Designing a nanobody against a Sphingomonas response regulator

The surface this nanobody covers takes in the end of an acidic helix, nearby loops that present an aspartate, an arginine and a histidine, and a hydrophobic patch toward the end of the chain. It belongs to a DNA-binding NarL/FixJ family response regulator from Sphingomonas.

Target sequence: MTELTLKGCSILVVEDEYLLAEELSAALAAESVQVVGPAATVEQGTAFLRDTPRLNGAILDVNLRGEPVFDLADMLAEQGVPFMFTTGYDASIIPDRFTHVARYEKPLRMSQIIKTMGQLSYDMKV

Starting nanobody: QVQLQESGGGLVQPGGSLRLSCAASGRTSGTVFTSWFRQAPGKEREFVAVAYRAGGRTFYADSVQGRFTVSRDDAKNTVYLQMNSLKPEDTAVYYCAILVKYSSGEHPLYWGQGTQVTVSS

A model of the two together, with the target as the first chain:
């Protein structure tokens, strides 16, 4: 089996709950990830995506207040940046075009998030 | 409008190989990704593999990782799924789907009609 690692990756975090955003960031930083953001809005996330030329992955909260995260997900897909979703209780609202995207229901297990991002970012280490 | 035609399905023995094709026609210039799904009898449709146009990235479901390979031939507007080391649990109707971006900003997802793969001794 090939060991997968996030060391040296840049990962965008889009999450508007302050404590969860800090917990995700800390878990990623413990893996030597350069955390991009965290962004609390789609507008902030979009700005980070534009300003980060070698983004290796993204973690997107489906339940972001005020606006759907899916426009940002479309931009990531267009750029070939791998991403995953985190969800609350209404995960059924994810559009059909994203049914292939990994998703985890809150409350999050950070070890599973790290493992999933490692698998998704594997091809970025070229 | 995009039309998708899957082909290459059939009956194969365990351990065998098949190569599926997904030929796309119509307005495909804005392709974002092409994906494969499968649906076994009595089960929900599940993701198999995806090939993104940008960066040439591919992702696979855990159940097929290392056995299946997705590839693209842009000149023919065709995506392939090479299936090796086939198992009876791979028996399903296989569907391709394509996500296309139009200048309007819309991202429609188009589906093929499916091709049957049966793995049986």
């Amino acid at each position: 089996m090939t060991e997968l690692t996030l060391k040296g990756c840049s990962i965008l975090v889009v999450e508007d709950e302050y404590l969860l955003a800090e917990e995700l960031s800390a878990a990623l930083a413990a893996e030597s990830v350069q955390v991009v953001g965290p962004a609390a809005t789609v507008e902030q996330g979009t700005a980070f995506l534009r300003d980060t030329p070698r983004l290796n992955g993204a973690i997107l909260d489906v339940n972001l207040r005020g606006e759907p995260v899916f426009d940002l997900a479309d931009m990531l897909a267009e750029q070939g940046v791998p991403f995953m979703f985190t969800t609350g209780y209404d995960a059924s609202i994810i559009p059909d075009r994203f049914t292939h995207v990994a998703r985890y229901e809150k409350p999050l297990r950070m070890s599973q998030i790290i493992k999933t991002m490692g698998q998704l970012s594997y091809d970025m280490k070229v | 409008q995009v039309q998708l035609q899957e082909s290459g399905g059939g009956l194969v023995q365990p351990g065998g190989s098949l190569r599926l094709s997904c030929a796309a026609s119509g307005r495909t210039s804005g392709t974002v990704f092409t994906s494969w799904f499968r649906q076994a009898p009595g089960k929900e449709r599940e993701f198999v593999a995806v090939a993104y146009r940008a960066g040439g990235r591919t992702f696979y479901a855990d159940s097929v990782q290392g056995r299946f390979t997705v590839s693209r031939d842009d000149a023919k507007n065709t995506v392939y799924l090479q299936m090796n080391s086939l198992k009876p649990e791979d028996t399903a109707v296989y569907y391709c789907a394509i996500l296309v971006k139009y200048s309007s900003g819309e991202h429609p997802l188009y589906w093929g009609q499916g091709t049957q793969v049966t793995v049986s001794s």

Every structure and outcome here is a prediction, with no binding experiment behind it. Residues are numbered sequentially along each chain, not by an antibody scheme. Each step mutates the working design, meaning the best so far, and is judged against it.

1. What's the likely effect of Val50→Tyr/His107→Asn? Likely a loss in binding. In the starting nanobody, Val50 in CDR2 only grazes the target's His100, while His107 in CDR3 rests on the target's Asp74 and hydrogen-bonds to its Glu78. The variant cannot be placed reliably, so its contacts are unknown. Tyrosine may be too bulky or asparagine too short, but the two effects cannot be separated.

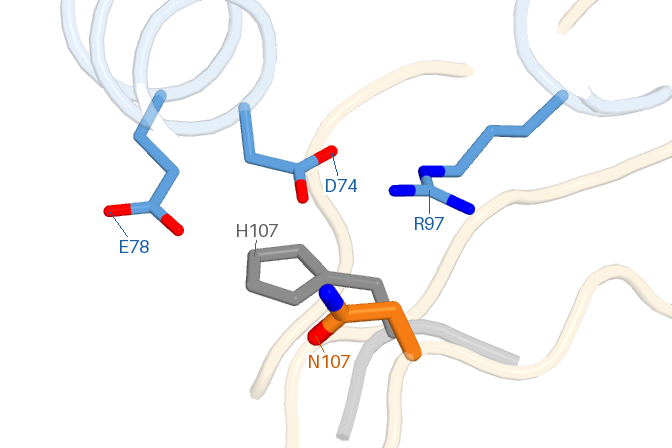
His107→Asn is overlaid on the earlier design's pose, with the old side chain gray, the new one orange, and the target's Asp74, Glu78 and Arg97 blue. These views use one predicted model apiece and draw its polar contacts as dashes; the discussion ignores those that don't recur across predictions.

2. Would the Lys101→His variant bind the target less well than the working design? Yes, it is predicted to bind less well. Lys101 in CDR3 lies against the target's Glu78 and forms a salt bridge with it. Histidine is shorter, stiffer and mostly uncharged. Its ring may fit poorly here, although no dependable pose emerges to show which difference matters.

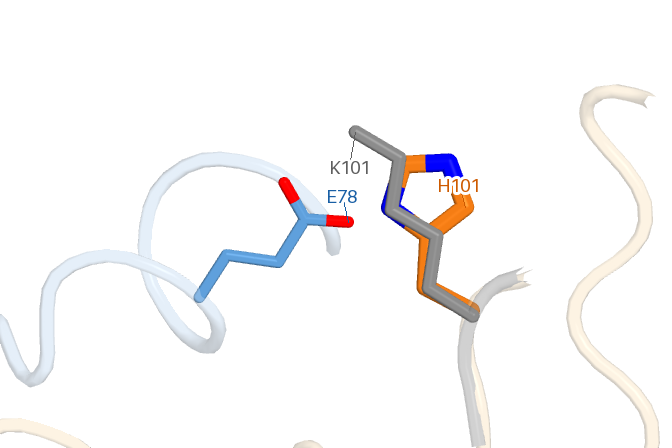
Lys101→His is shown with the target's Glu78.

3. How does Leu99→Asn affect the nanobody's recognition of the target? Predicted recognition improves, and the mutation joins the working design. This CDR3 position touches the target's Arg97 before and after, and now the binder's Phe33 and His107 reach that arginine too. A small polar amide plausibly suits a charged neighbour better than leucine does, and may let the surrounding rings close in.

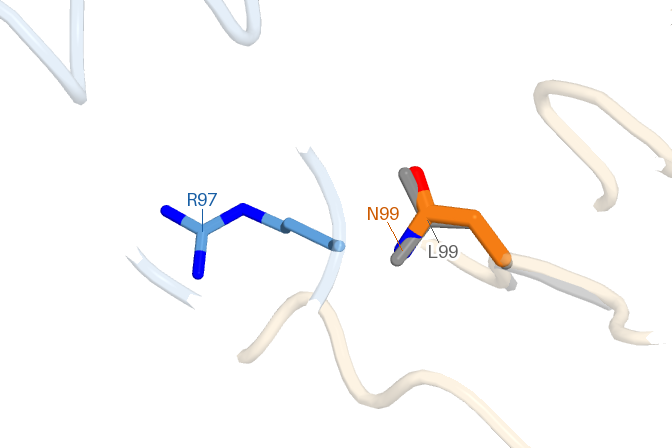
Leu99→Asn is shown with the target's Arg97.

4. So if we introduce Ala54→Thr, does binding go down? Yes, predicted binding drops. Ala54 in CDR2 sits against the target's Gln79. Threonine keeps that contact and adds a hydrogen bond to the backbone of the target's Glu78, so the contacts do not explain the loss. In general, a new hydrogen bond need not repay the cost of stripping water from its partners.

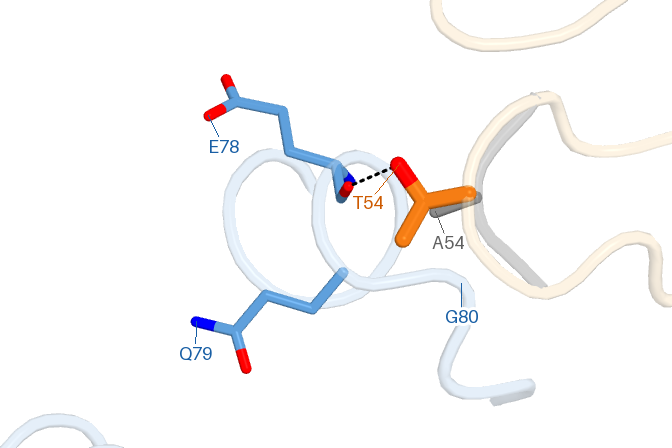
Ala54→Thr appears beside the target's Glu78, Gln79 and Gly80.

5. What should we expect from Val32→Leu? Likely a large loss in binding. Val32 in CDR1 nestles against Ala77 and Glu78 on the target's helix, whereas the leucine variant finds no convincing placement. Both side chains are hydrophobic, which suggests that shape is the issue: leucine reaches farther and may hold the loop off the helix.

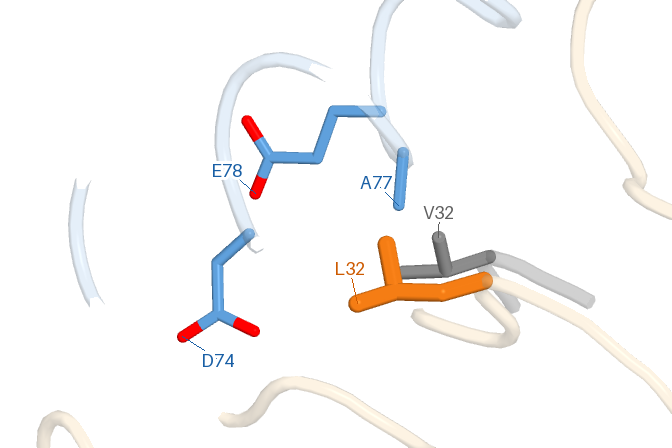
Val32→Leu appears beside the target's Asp74, Ala77 and Glu78.

6. Would Val50→His bind less well than the working design? Yes, far less well, by prediction. In the working design, Val50 lies against the target's His100. How the variant would sit is uncertain, but a larger, polar ring probably crowds the space that the target's histidine occupies. The tyrosine in step 1 may meet the same difficulty.

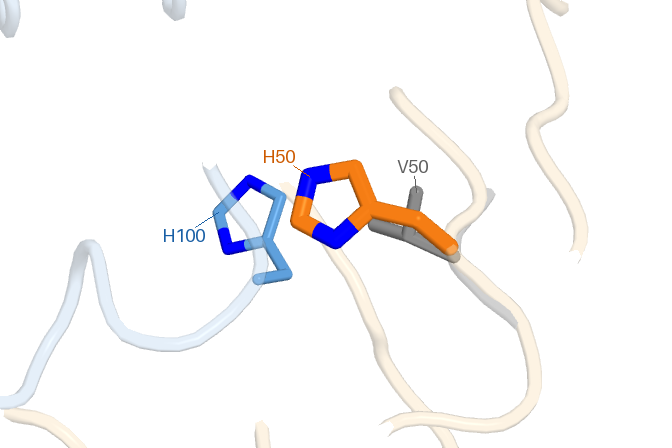
Val50→His is overlaid on the earlier design's pose near the target's His100.

7. Can we work out what Tyr52→His does to recognition? Modelled recognition suffers. Tyr52 in CDR2 spans two parts of the target, touching Ala77 on the helix and hydrogen-bonding to His100 in a loop. The variant yields no trustworthy complex. Histidine is also aromatic and can form hydrogen bonds, but it may be too short to bridge that distance.

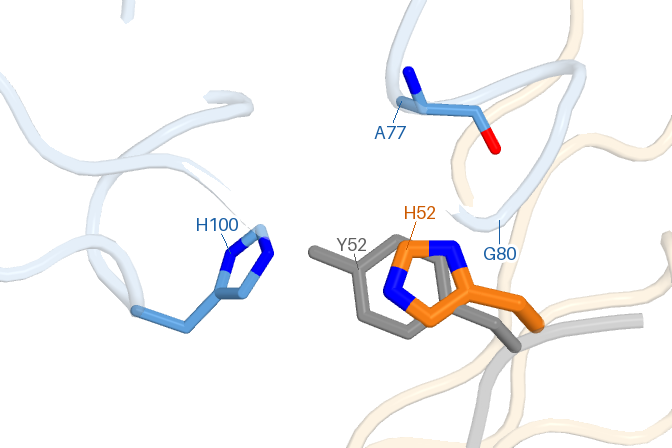
Tyr52→His is drawn with the target's Ala77, Gly80 and His100.

8. If we introduce Pro108→Asp/Leu109→Tyr, does binding fall? Yes, it is expected to fall. In CDR3, Pro108 has no lasting contact with the target, while Leu109 leans on the target's Asp96 and Arg97. The new contacts cannot be read with confidence. Losing proline could loosen the loop, aspartate could be repelled by nearby acids, or tyrosine could be too large, and this pair cannot tell us which.

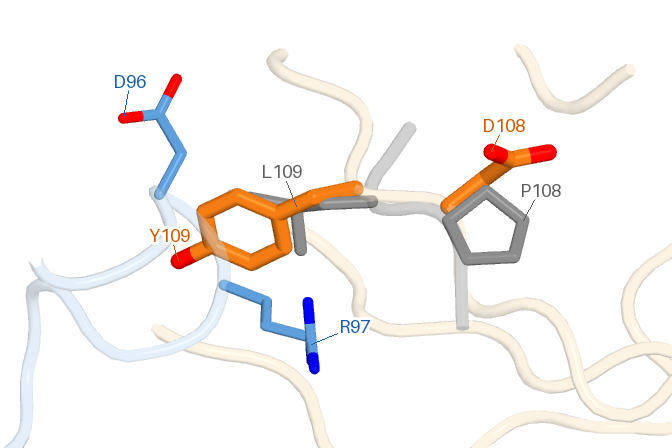
Pro108→Asp/Leu109→Tyr is drawn with the target's Asp96 and Arg97.

9. What's the likely effect of Arg57→Val/Leu109→Ile? Likely a steep loss in binding. Arg57 in CDR2 lies along the target's Gly80 and Pro82 and hydrogen-bonds to the Gly80 backbone, while Leu109 covers the target's Asp96 and Arg97. The variant has no well-defined pose. Valine lacks arginine's reach and isoleucine branches closer to the backbone than leucine, so either could spoil the fit.

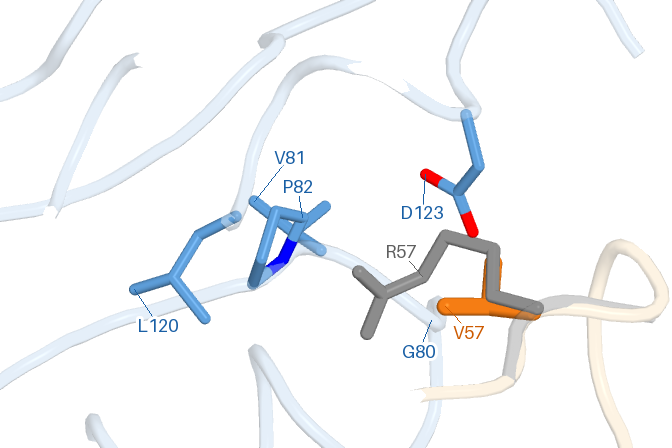
Arg57→Val is overlaid on the earlier design's pose near the target's Gly80, Pro82 and Leu120.

10. Would the Val50→Thr/Asn99→Gln variant bind less well than the working design? Yes, its computed binding is much poorer. Val50 meets the target's His100 and Asn99 meets the target's Arg97, but the variant cannot be positioned with any assurance. Threonine swaps a methyl for a hydroxyl, and glutamine adds one carbon of length. At least one of these modest changes seems to be poorly tolerated.

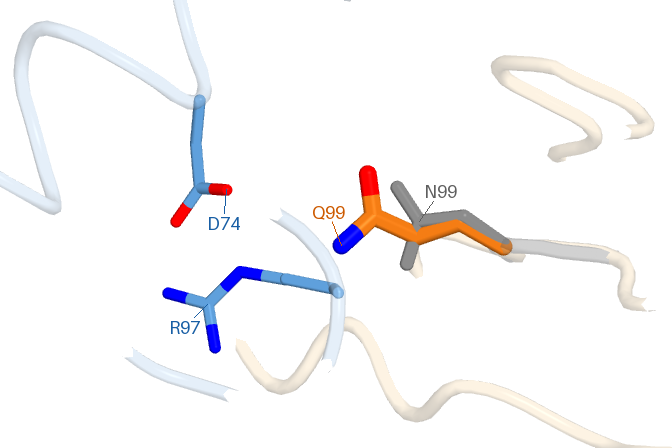
Asn99→Gln is overlaid on the earlier design's pose near the target's Asp74 and Arg97.

11. How well does the nanobody recognise the target after Leu109→Gln? Recognition is predicted to suffer. Leucine rests against the target's Asp96 and Arg97, and where glutamine would lie remains unresolved. A polar residue might seem a natural partner for charged ones, but their side chains also have carbon stretches, which leucine may cover better.

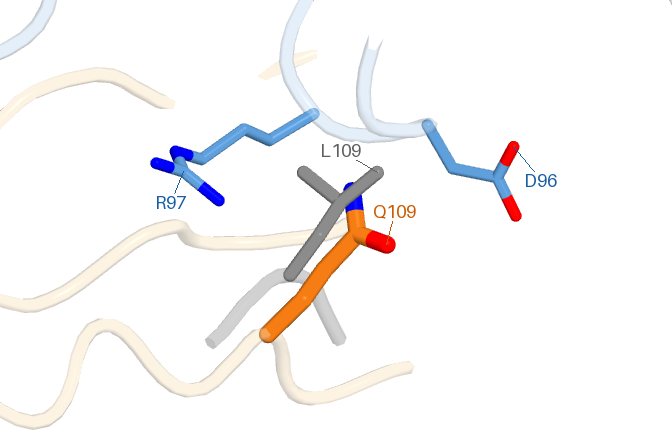
Leu109→Gln is shown with the target's Asp96 and Arg97.

12. So with Tyr52→Gly/Arg57→Lys, does binding go down? Yes, predicted binding drops sharply, and no reliable arrangement of the complex appears. Glycine removes the side chain that links the target's Ala77 and His100. Lysine keeps the positive charge but lacks arginine's flat, hydrogen-bonding tip beside the target's Gly80. Step 7 makes the missing tyrosine a reasonable suspect, though lysine may contribute.

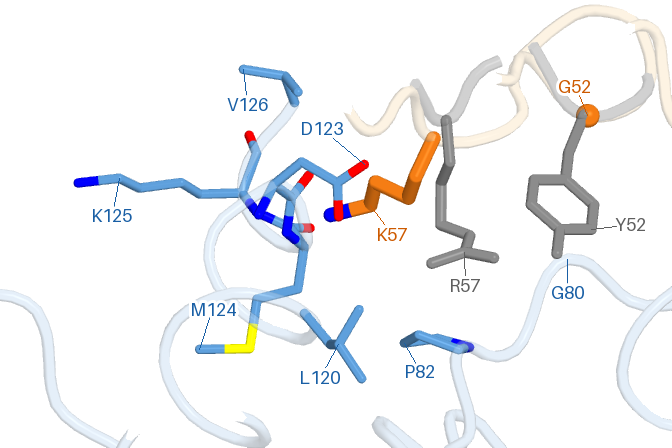
Tyr52→Gly/Arg57→Lys is overlaid on the earlier design's pose near the target's Gly80, Pro82, Leu120 and Met124.

13. What is Arg57→Tyr likely to do? It likely brings a large gain in binding, and it is carried forward alongside Asn99. Tyrosine gives up arginine's contacts with the target's Gly80 but still touches Pro82, and it also lies against the target's Met124 and hydrogen-bonds to the backbone of its Leu120. Elsewhere, the binder's Tyr52 settles against the target's His100. A broad aromatic ring probably suits this hydrophobic patch better than a charged group does.

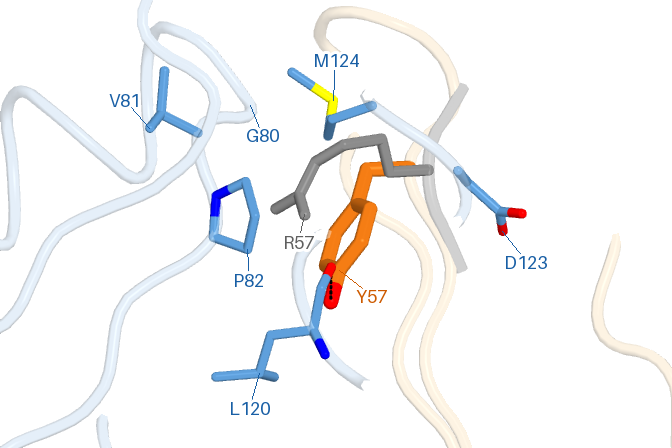
Arg57→Tyr appears among the target's Gly80, Pro82, Leu120 and Met124.

14. Would Tyr57→Phe/Phe59→Trp bind less well than the new working design? Yes, it is modelled as binding far less well. Phe57 touches the target's Pro82 and Leu120 but loses both the backbone hydrogen bond and the Met124 contact. At binder position 59, also in CDR2, tryptophan keeps phenylalanine's contact with the target's Leu120 and extends to its Gln119. The missing hydroxyl, the added bulk or both could be responsible.

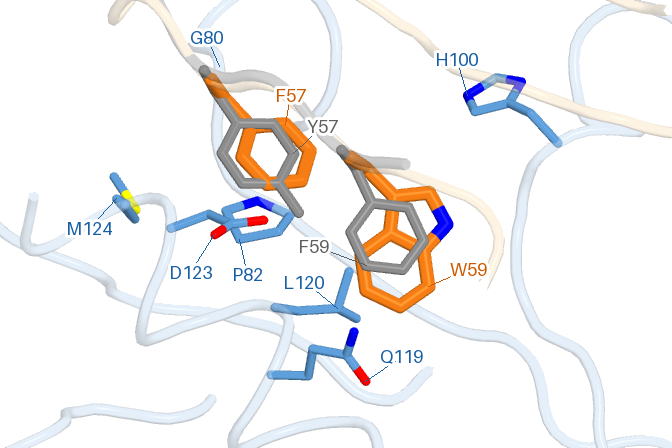
Tyr57→Phe/Phe59→Trp appears among the target's Pro82, Gln119, Leu120 and Met124.

15. What happens to recognition with Val50→Ala/Tyr57→His? Predicted recognition suffers badly. Ala50 still touches the target's His100. His57 keeps the hydrogen bond to the target's Leu120 backbone and contacts its Pro82 and Leu120, though no longer Met124. The binder's Phe59 even gains contact with the target's Pro82 and His100. The contacts hardly explain so large a loss, but the smaller side chains may fill their spaces less completely.

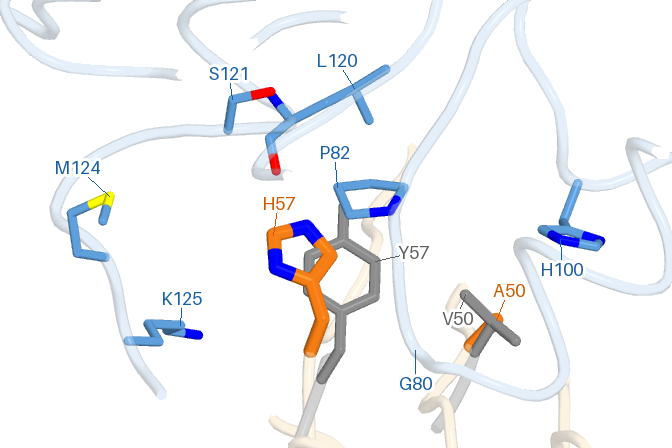
Val50→Ala/Tyr57→His is drawn with the target's Pro82, His100, Leu120 and Met124.

16. If we introduce Lys101→Arg, does binding weaken? Yes, it is expected to weaken. Like lysine, arginine lies against the target's Glu78 and forms a salt bridge with it, so the contacts offer no explanation. Its bulkier tip may be harder to accommodate, and preserving a charge pair evidently does not guarantee the same outcome.

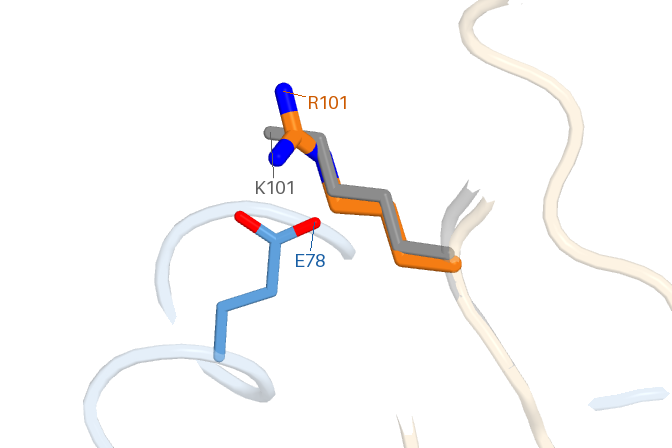
Lys101→Arg is drawn with the target's Glu78.

17. What's the likely effect of Phe59→Ile/Lys101→Gly? Likely a gain in binding, and both mutations are kept. Isoleucine takes over the contact with the target's Leu120, while glycine gives up the salt bridge and scarcely brushes the target's Glu78. The binder's His107 gains a hydrogen bond to the target's Asp74, and its Tyr57 loses the one to the Leu120 backbone. Smaller side chains may let the loops settle differently, but neither mutation can be credited alone.

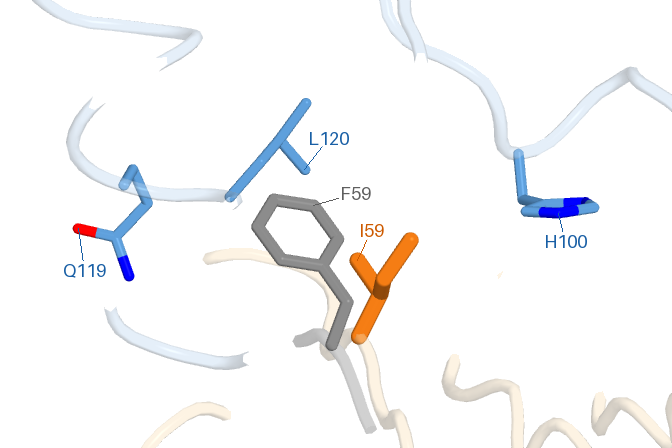
Phe59→Ile is shown with the target's His100, Gln119 and Leu120.

The best design overall is the one from step 17, carrying Arg57→Tyr/Phe59→Ile/Leu99→Asn/Lys101→Gly. It is predicted to bind far better than the starting nanobody, and its interface is modelled with confidence.

Final nanobody: QVQLQESGGGLVQPGGSLRLSCAASGRTSGTVFTSWFRQAPGKEREFVAVAYRAGGYTIYADSVQGRFTVSRDDAKNTVYLQMNSLKPEDTAVYYCAINVGYSSGEHPLYWGQGTQVTVSS

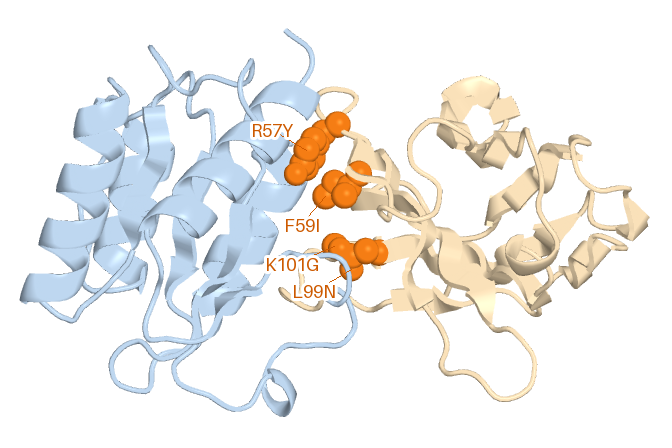
The whole final complex shows the target in pale blue and the binder in pale orange, with side chains that differ from the start as orange spheres.

What, then, does this target want from a binder? Along its helix at Ala77, Glu78 and Gln79, the predictions favour the binder's compact, nonpolar Val32 and Ala54. Around the target's His100, they favour a small hydrophobic Val50 and a long, hydrogen-bonding Tyr52, accompanied by the binder's untested Phe33 and Phe47. The patch at the target's Pro82 and Leu120 is best served by tyrosine at binder position 57, the source of the largest predicted gain, with hydrophobic isoleucine accepted at 59.

Beside the target's Asp96 and Arg97, the predictions favour a short polar Asn99 and an aliphatic Leu109 on the binder, whose His107 hydrogen-bonds to the target's Asp74 and Glu78. The framework also takes part in the final model, with Phe37 against the target's Thr99 and Arg45 in a salt bridge with the target's Asp96, though neither is varied.

The predictions argue against enlarging binder positions 32, 50 and 54, shortening Tyr52, or making Leu109 polar. At position 101 they disfavour histidine and arginine, yet accept glycine in the company of Ile59, so that salt bridge appears dispensable. Across this surface, they seem to reward side chains of fitting size and shape more than any single hydrogen bond or charge pair.